# A nanobody against a DUF5395 family protein

An arginine sits on a strand of this target, a DUF5395 family protein from Rhodospirillales, in a site that also takes in a neighbouring strand, loops and a helix. Every structure and binding outcome here comes from computer prediction, with nothing measured at the bench.

Target sequence: MKSDIDMIISHDGEKWIARNDSIAVEGRSFPELDANLVESLRESGRYDGSRLTVFMGFDITTIPSWIHQYAPHYFNRYVHVDV

Starting nanobody: DVQLVESGGGLVQAGGSLRVSCAASGRTERIKLVGWFRQAPGKEREFVAAIIRVLGETYYADSVKGRFTISRDSAKNTVYLQMNSLKPEDTAVYYCAAALNVFFDTLDKERGYKYWGQGTQVTVSS

Numbering is sequential along each chain, with no antibody scheme. Each round mutates the incumbent, the best nanobody so far.

At the start, the binder's CDR3 residues Val102 and Phe104 form backbone hydrogen bonds with target Ala24 and Ser22, respectively. Binder Lys32, Glu57 and Asp105 form salt bridges with target Glu26, Arg19 and Arg46, in that order.

## CDR3 along the target strand

Round 1 combines p.Phe103Tyr, p.Phe104Tyr and p.Arg111Ser, and predicted affinity falls sharply. In the incumbent, Phe103 rests against target Ile23, Ser44 and Arg46, Phe104 covers target Arg19 and Asp21 through Ala24, and Arg111 has no steady contact. The added hydroxyls may fit poorly, but the variant has no reliable pose to check.

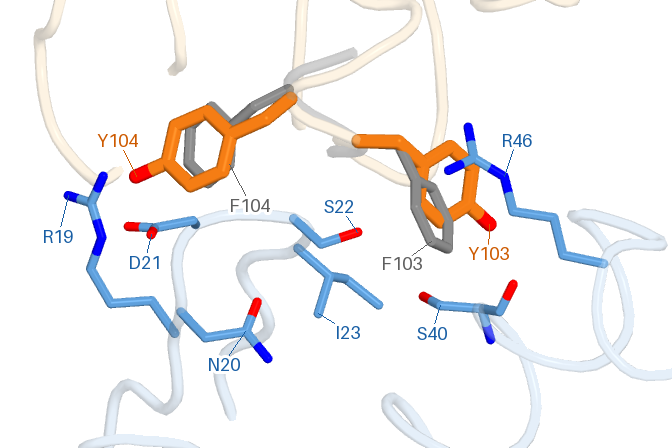
The binder's p.Phe103Tyr and p.Phe104Tyr are overlaid on the earlier pose near target Arg19, Ser22 and Ile23, with old side chains gray, new ones orange and target residues blue. These views use one predicted model apiece and draw its polar contacts as dashes; the text follows the consensus of the predictions, so the two can differ.

Round 2, with p.Arg30Glu, p.Val102Leu and p.Phe104Pro, is expected to reduce affinity greatly and leaves the pose uncertain. Proline lacks both the ring of binder Phe104 and a backbone NH, so it could disrupt pairing with target Ser22. CDR1's Arg30 only grazes target Glu39, though glutamate there might be repelled.

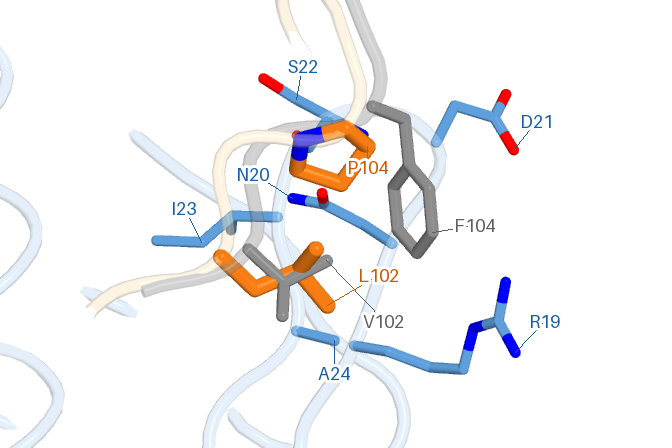
Here p.Val102Leu and p.Phe104Pro are laid onto the earlier pose beside target Ser22, Ile23 and Ala24.

Round 3 brings p.Val102Ser, p.Phe103Trp and p.Phe104Ser, with a steep drop in predicted affinity and no dependable placement. The serines remove nonpolar surface that meets the target around Ala24, while tryptophan adds bulk by target Ile23. Either could be responsible.

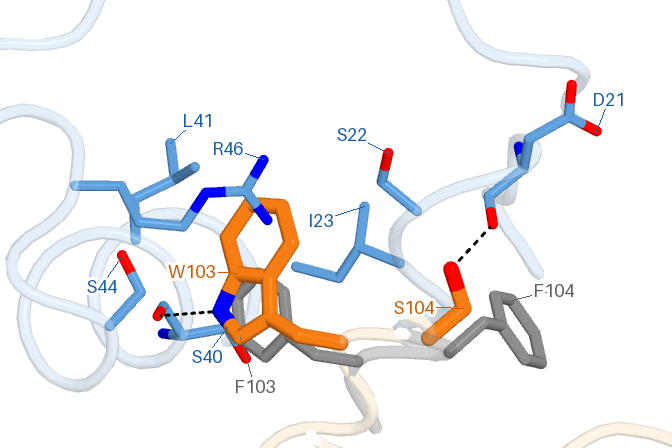
This view shows p.Phe103Trp and p.Phe104Ser with target Ser22, Ile23 and Ser44.

In round 4, p.Arg30Lys, p.Phe103Tyr and p.Asp105Ile are together expected to reduce affinity severely. Lysine keeps the CDR1 charge, but isoleucine cannot replace binder Asp105's salt bridge to target Arg46. With tyrosine also present and the pose unresolved, the blame cannot be divided.

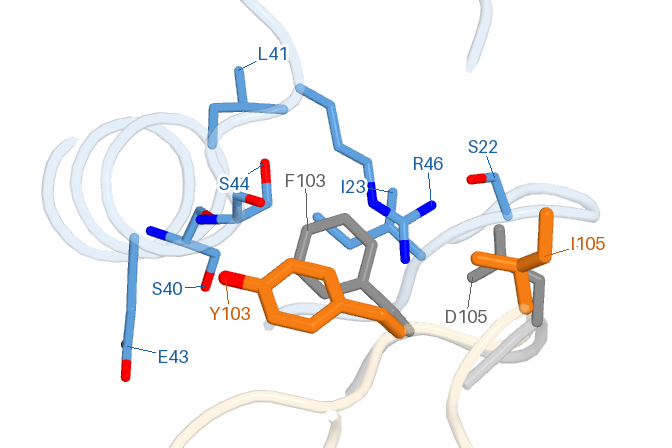
The earlier pose carries p.Phe103Tyr and p.Asp105Ile, near target Ile23, Ser44 and Arg46.

Round 5 makes p.Phe103Lys alone, and predicted affinity plunges. No clear binding mode remains. Lysine puts a charge where the ring meets target Ile23 and Arg46, suggesting that this spot prefers a nonpolar side chain.

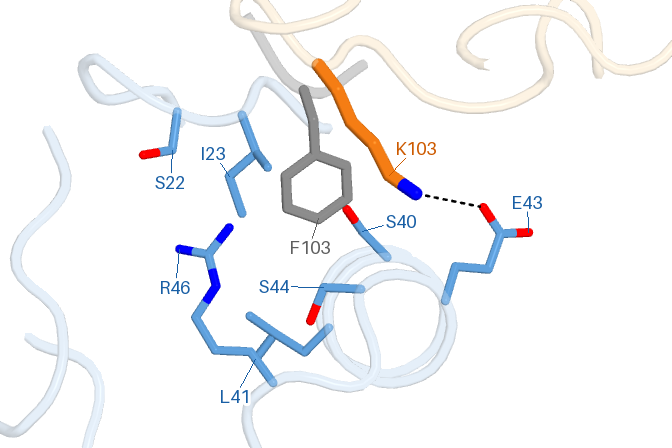
Target Ile23, Ser44 and Arg46 surround p.Phe103Lys.

Round 6 isolates p.Phe104Tyr, which is expected to reduce affinity. One extra hydroxyl is enough to make the pose doubtful, perhaps because the ring's seat by target Arg19 and Ser22 offers it neither room nor a partner. This may explain part of round 1.

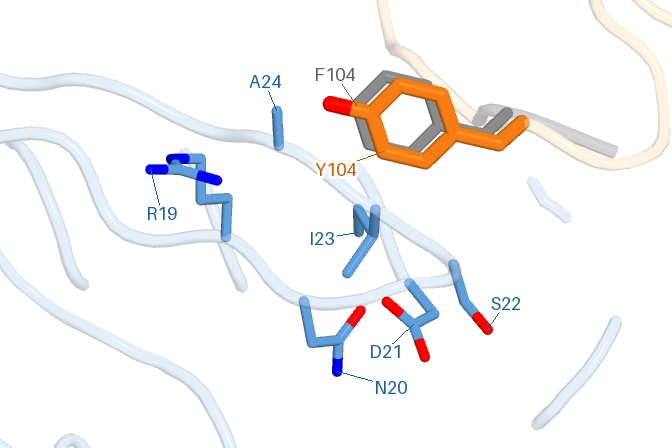
The p.Phe104Tyr site appears with target Arg19, Asp21 and Ser22.

## CDR2 and CDR3 across the strands and helix

For round 7's p.Arg30Tyr, p.Val54Ile and p.Lys114Asp, predicted affinity falls a long way, without a trustworthy pose. Binder Val54 lies against target Ile17 and Glu26, where isoleucine might be crowded. Binder Arg30 and Lys114 merely brush target Glu39 and Glu43, but losing their positive charges could weaken attraction to that acidic helix.

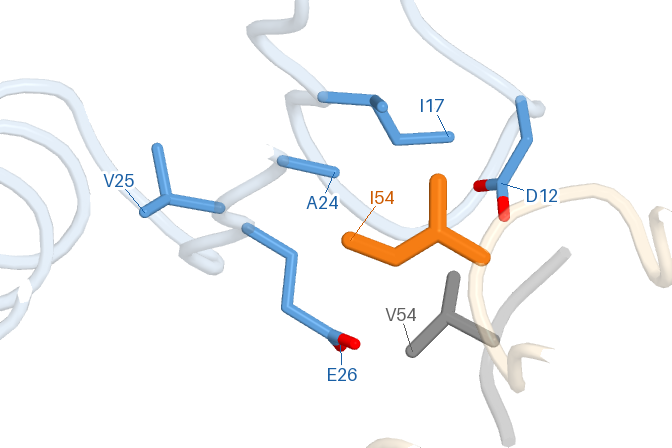
This close-up shows p.Val54Ile with target Ile17, Ala24 and Glu26.

Round 8 joins p.Val102Ile, p.Phe103Val and p.Phe104Thr, and a large fall in predicted affinity follows. The complex is no longer modelled convincingly. Both binder rings give way to short, branched side chains, which probably cover too little of the target around Ile23.

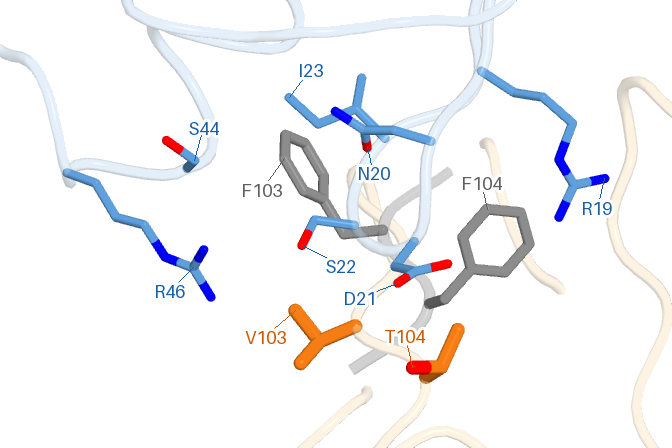
Target Arg19, Ser22 and Ile23 are drawn beside p.Phe103Val and p.Phe104Thr.

Round 9 introduces p.Leu55Asp, p.Asn101His and p.Val102Ile, and predicted affinity rises. Binder Leu55 lay against target Ile17 and Arg19, whereas Asp55 forms a salt bridge with that arginine. Asn101 touched only target Ser40, but His101 hydrogen-bonds to it and also reaches target Glu39 and Glu43. Ile102 preserves the contacts with target Ala24.

Elsewhere, binder Phe103 gains target Glu43 and loses Arg46, while binder Val54 and Phe104 lose target Ile17 and Arg19, respectively. The new polar bonds plausibly help, though no mutation is isolated. All three carry forward.

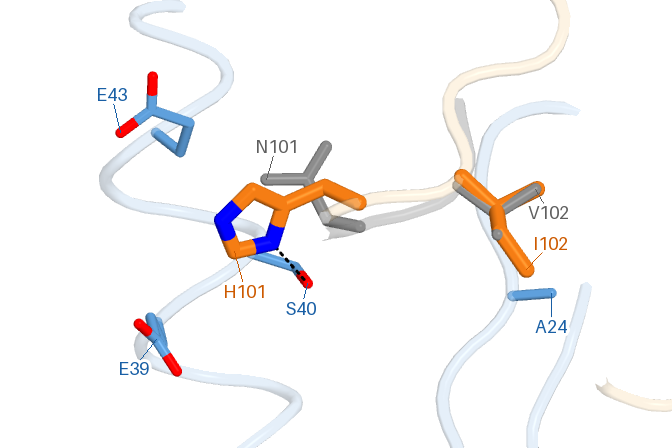
The mutations p.Asn101His and p.Val102Ile appear with target Ala24, Glu39, Ser40 and Glu43.

Round 10 tries p.His101Arg, p.Ile102Val and p.Phe103Ile, which are expected to reduce affinity substantially. The pose becomes unreliable. Arginine might seem suited to the target's acidic helix, yet it may not reproduce histidine's fit at target Ser40. The other two mutations trim nonpolar side chains beside target Ile23 and Ala24.

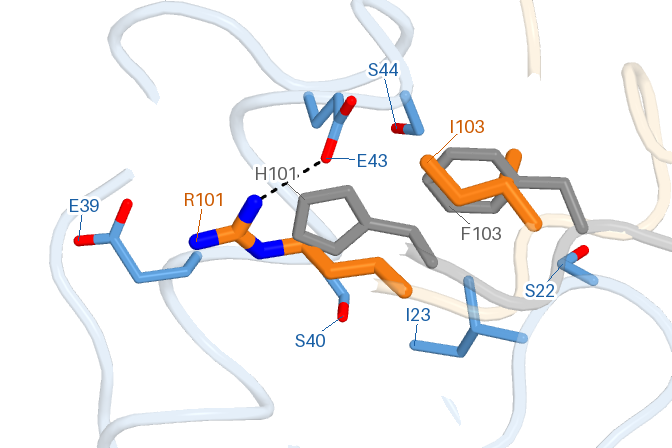
Here p.His101Arg and p.Phe103Ile are shown with target Ile23, Ser40 and Glu43.

With p.Tyr59Asp, p.Ile102Tyr and p.Asp105His in round 11, predicted affinity drops heavily and the placement is unclear. Binder Tyr59 only skims target Arg19, and Asp105 has no steady partner in this incumbent. That leaves suspicion on the bulky Tyr102, which could disturb backbone pairing with target Ala24.

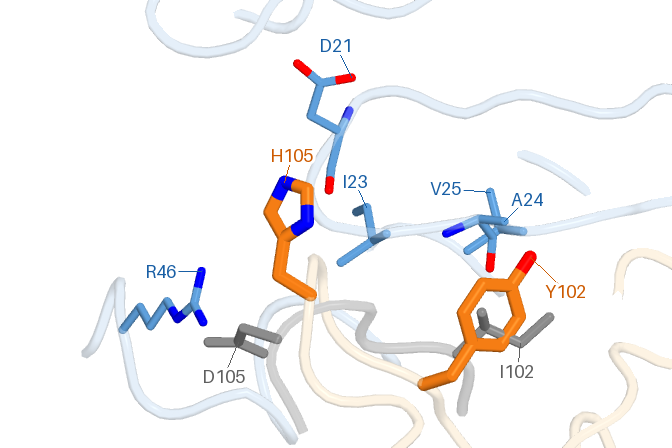
Overlaid on the earlier pose, p.Ile102Tyr and p.Asp105His appear with target Ala24 and Arg46.

## CDR1 and CDR3 at Glu26 and the helix

Round 12 makes only p.Lys32Arg, and this is expected to enhance affinity. Binder Lys32 by now just grazes target Glu26, and arginine lightly touches both Glu26 and target Asn36. Binder Phe104 also regains target Arg19. Arginine's broader charged tip may suit this polar patch, though such faint contacts explain little. Arg32 joins the incumbent.

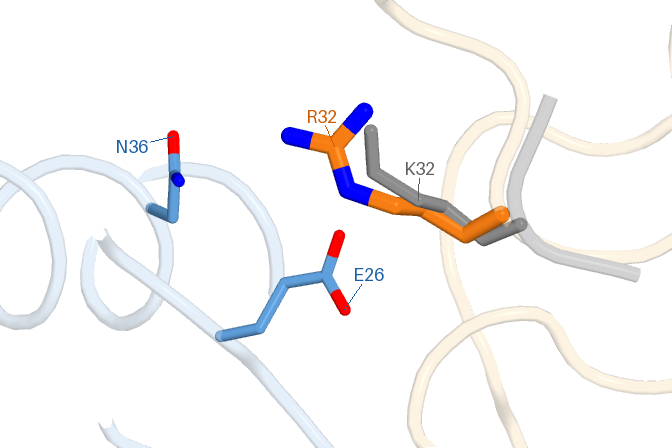
Target Glu26 and Asn36 are drawn near p.Lys32Arg.

Round 13 combines p.Ala99Gly, p.Phe103Leu and p.Arg111Glu, and predicted affinity climbs. Binder Leu103 keeps the ring's contacts with target Ile23, Glu43 and Ser44, giving up Ser40. Binder Arg32 settles against target Glu26, while binder Arg30 loses a salt bridge to target Glu39.

Binder positions 99 and 111 make no steady contact before or after, so any effect may come through loop shape or overall charge. The credit cannot be assigned, and all three are kept.

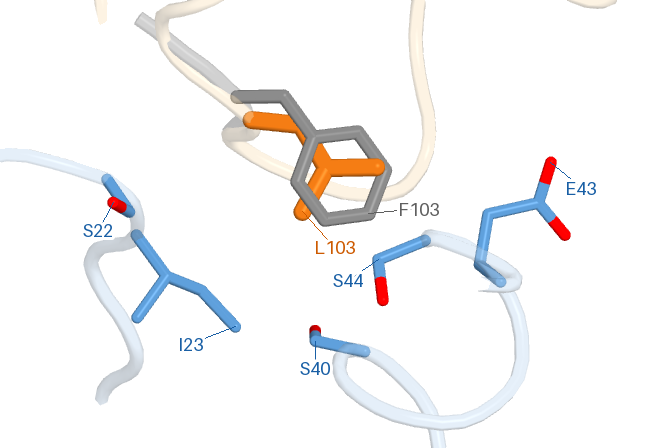
This view places p.Phe103Leu among target Ile23, Ser40, Glu43 and Ser44.

Round 14's p.Arg32Phe is expected to reduce affinity drastically. The ring still lies against target Glu26, although binder Val54 loses its contact with target Ala24. Touching the glutamate is apparently not enough, and the positive charge probably matters.

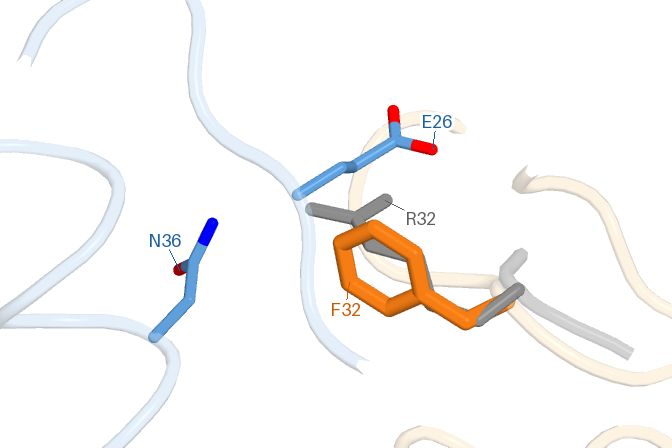
The p.Arg32Phe site is shown with target Glu26 and Asn36.

Round 15 applies p.Arg32Gln, p.Phe104Asn and p.Asp105His, and predicted affinity falls steeply, leaving no credible pose. The binder gives up its charge by target Glu26, its ring over target Ile23, and the Asp105 salt bridge to target Arg46, which this incumbent has again. Any of these could contribute.

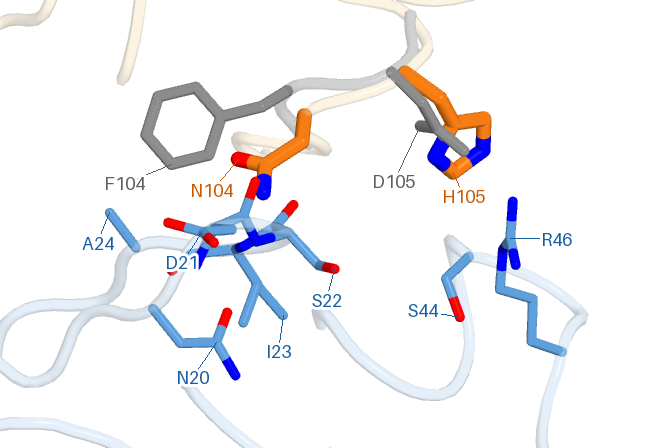
Laid onto the earlier pose, p.Phe104Asn and p.Asp105His sit near target Ser22, Ile23 and Arg46.

## The CDR3 tip and the acids facing Arg19

Round 16 tests p.Leu103Ile, and predicted affinity is essentially unchanged. Isoleucine meets the same target residues, Ile23, Glu43 and Ser44, so either branching pattern seems acceptable. This hints that round 10 suffered from its other mutations, although the background differs. The incumbent keeps Leu103.

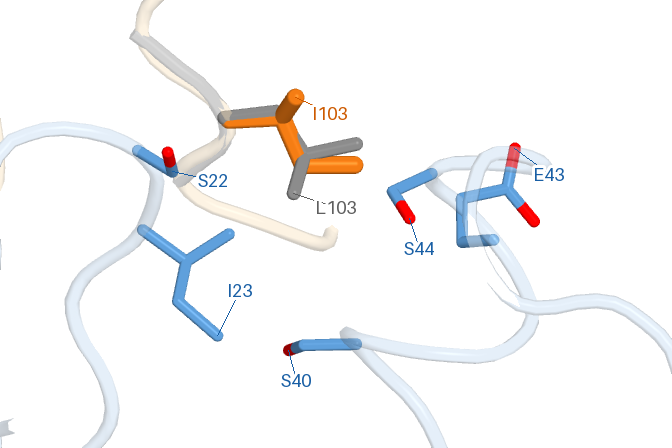
Target Ile23, Glu43 and Ser44 frame p.Leu103Ile.

Round 17 makes p.Ile102Arg, and expected affinity drops markedly. Binder Ile102 lies against target Ala24 and pairs with its backbone. A long, charged side chain probably suits that small nonpolar surface poorly, though the uncertain pose cannot confirm it.

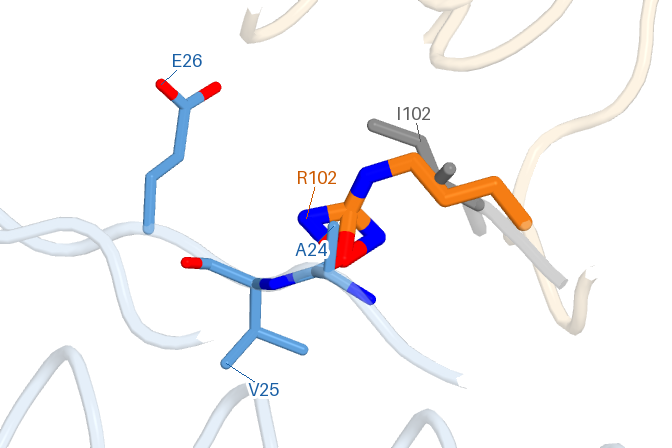
Here p.Ile102Arg appears beside target Ala24, Val25 and Glu26.

In round 18, p.Asp55His, p.Glu57Gln and p.Phe104Asp are expected to reduce affinity by a wide margin. The binder loses the CDR2 acids that bridge to target Arg19, along with the ring resting against that arginine. No convincing pose emerges, and these losses cannot be separated.

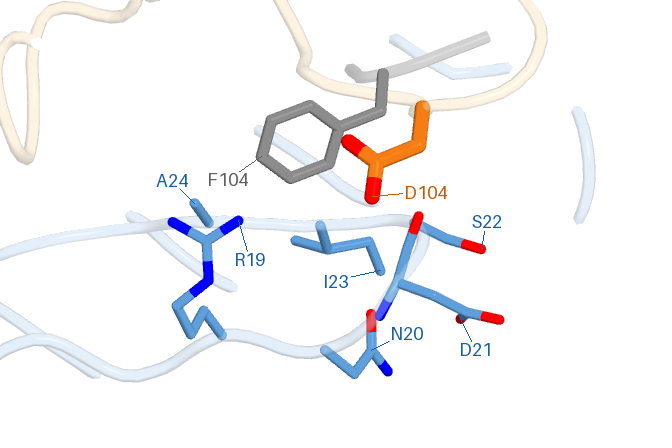
This close-up shows p.Phe104Asp with target Arg19, Asp21 and Ser22.

## The whole interface

The best design overall is the incumbent from round 13, carrying p.Lys32Arg, p.Leu55Asp, p.Ala99Gly, p.Asn101His, p.Val102Ile, p.Phe103Leu and p.Arg111Glu. Its predicted affinity is far above the start's, and its interface is modelled with confidence.

Final nanobody: DVQLVESGGGLVQAGGSLRVSCAASGRTERIRLVGWFRQAPGKEREFVAAIIRVDGETYYADSVKGRFTISRDSAKNTVYLQMNSLKPEDTAVYYCAAGLHILFDTLDKEEGYKYWGQGTQVTVSS

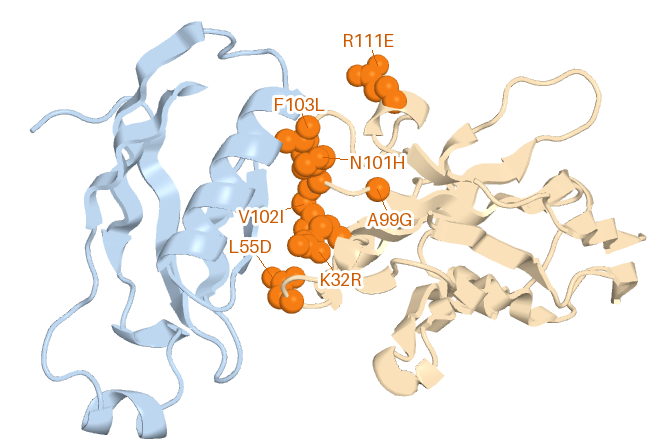
The final complex shows the target in pale blue and the binder in pale orange, with side chains that differ from the start as orange spheres.

The predictions favor a CDR3 whose backbone pairs with target Ser22 and Ala24, carrying nonpolar side chains: isoleucine or valine at binder position 102, leucine or isoleucine at 103, and phenylalanine at 104. Binder His101 extends this patch onto the helix at target Ser40, while binder Val54 meets target Ala24 and Glu26 and hydrogen-bonds to target Lys15 through the backbone.

Around that core, they favor complementary charges: binder Asp55 and Glu57 for target Arg19, binder Arg32 and Arg53 for target Glu26, and binder Asp105 for target Arg46. Of these, only position 32 is tested alone. The clearest things to avoid, by prediction, are a positive charge at binder 102 or 103, phenylalanine in place of Arg32, and replacing Phe104, even with tyrosine.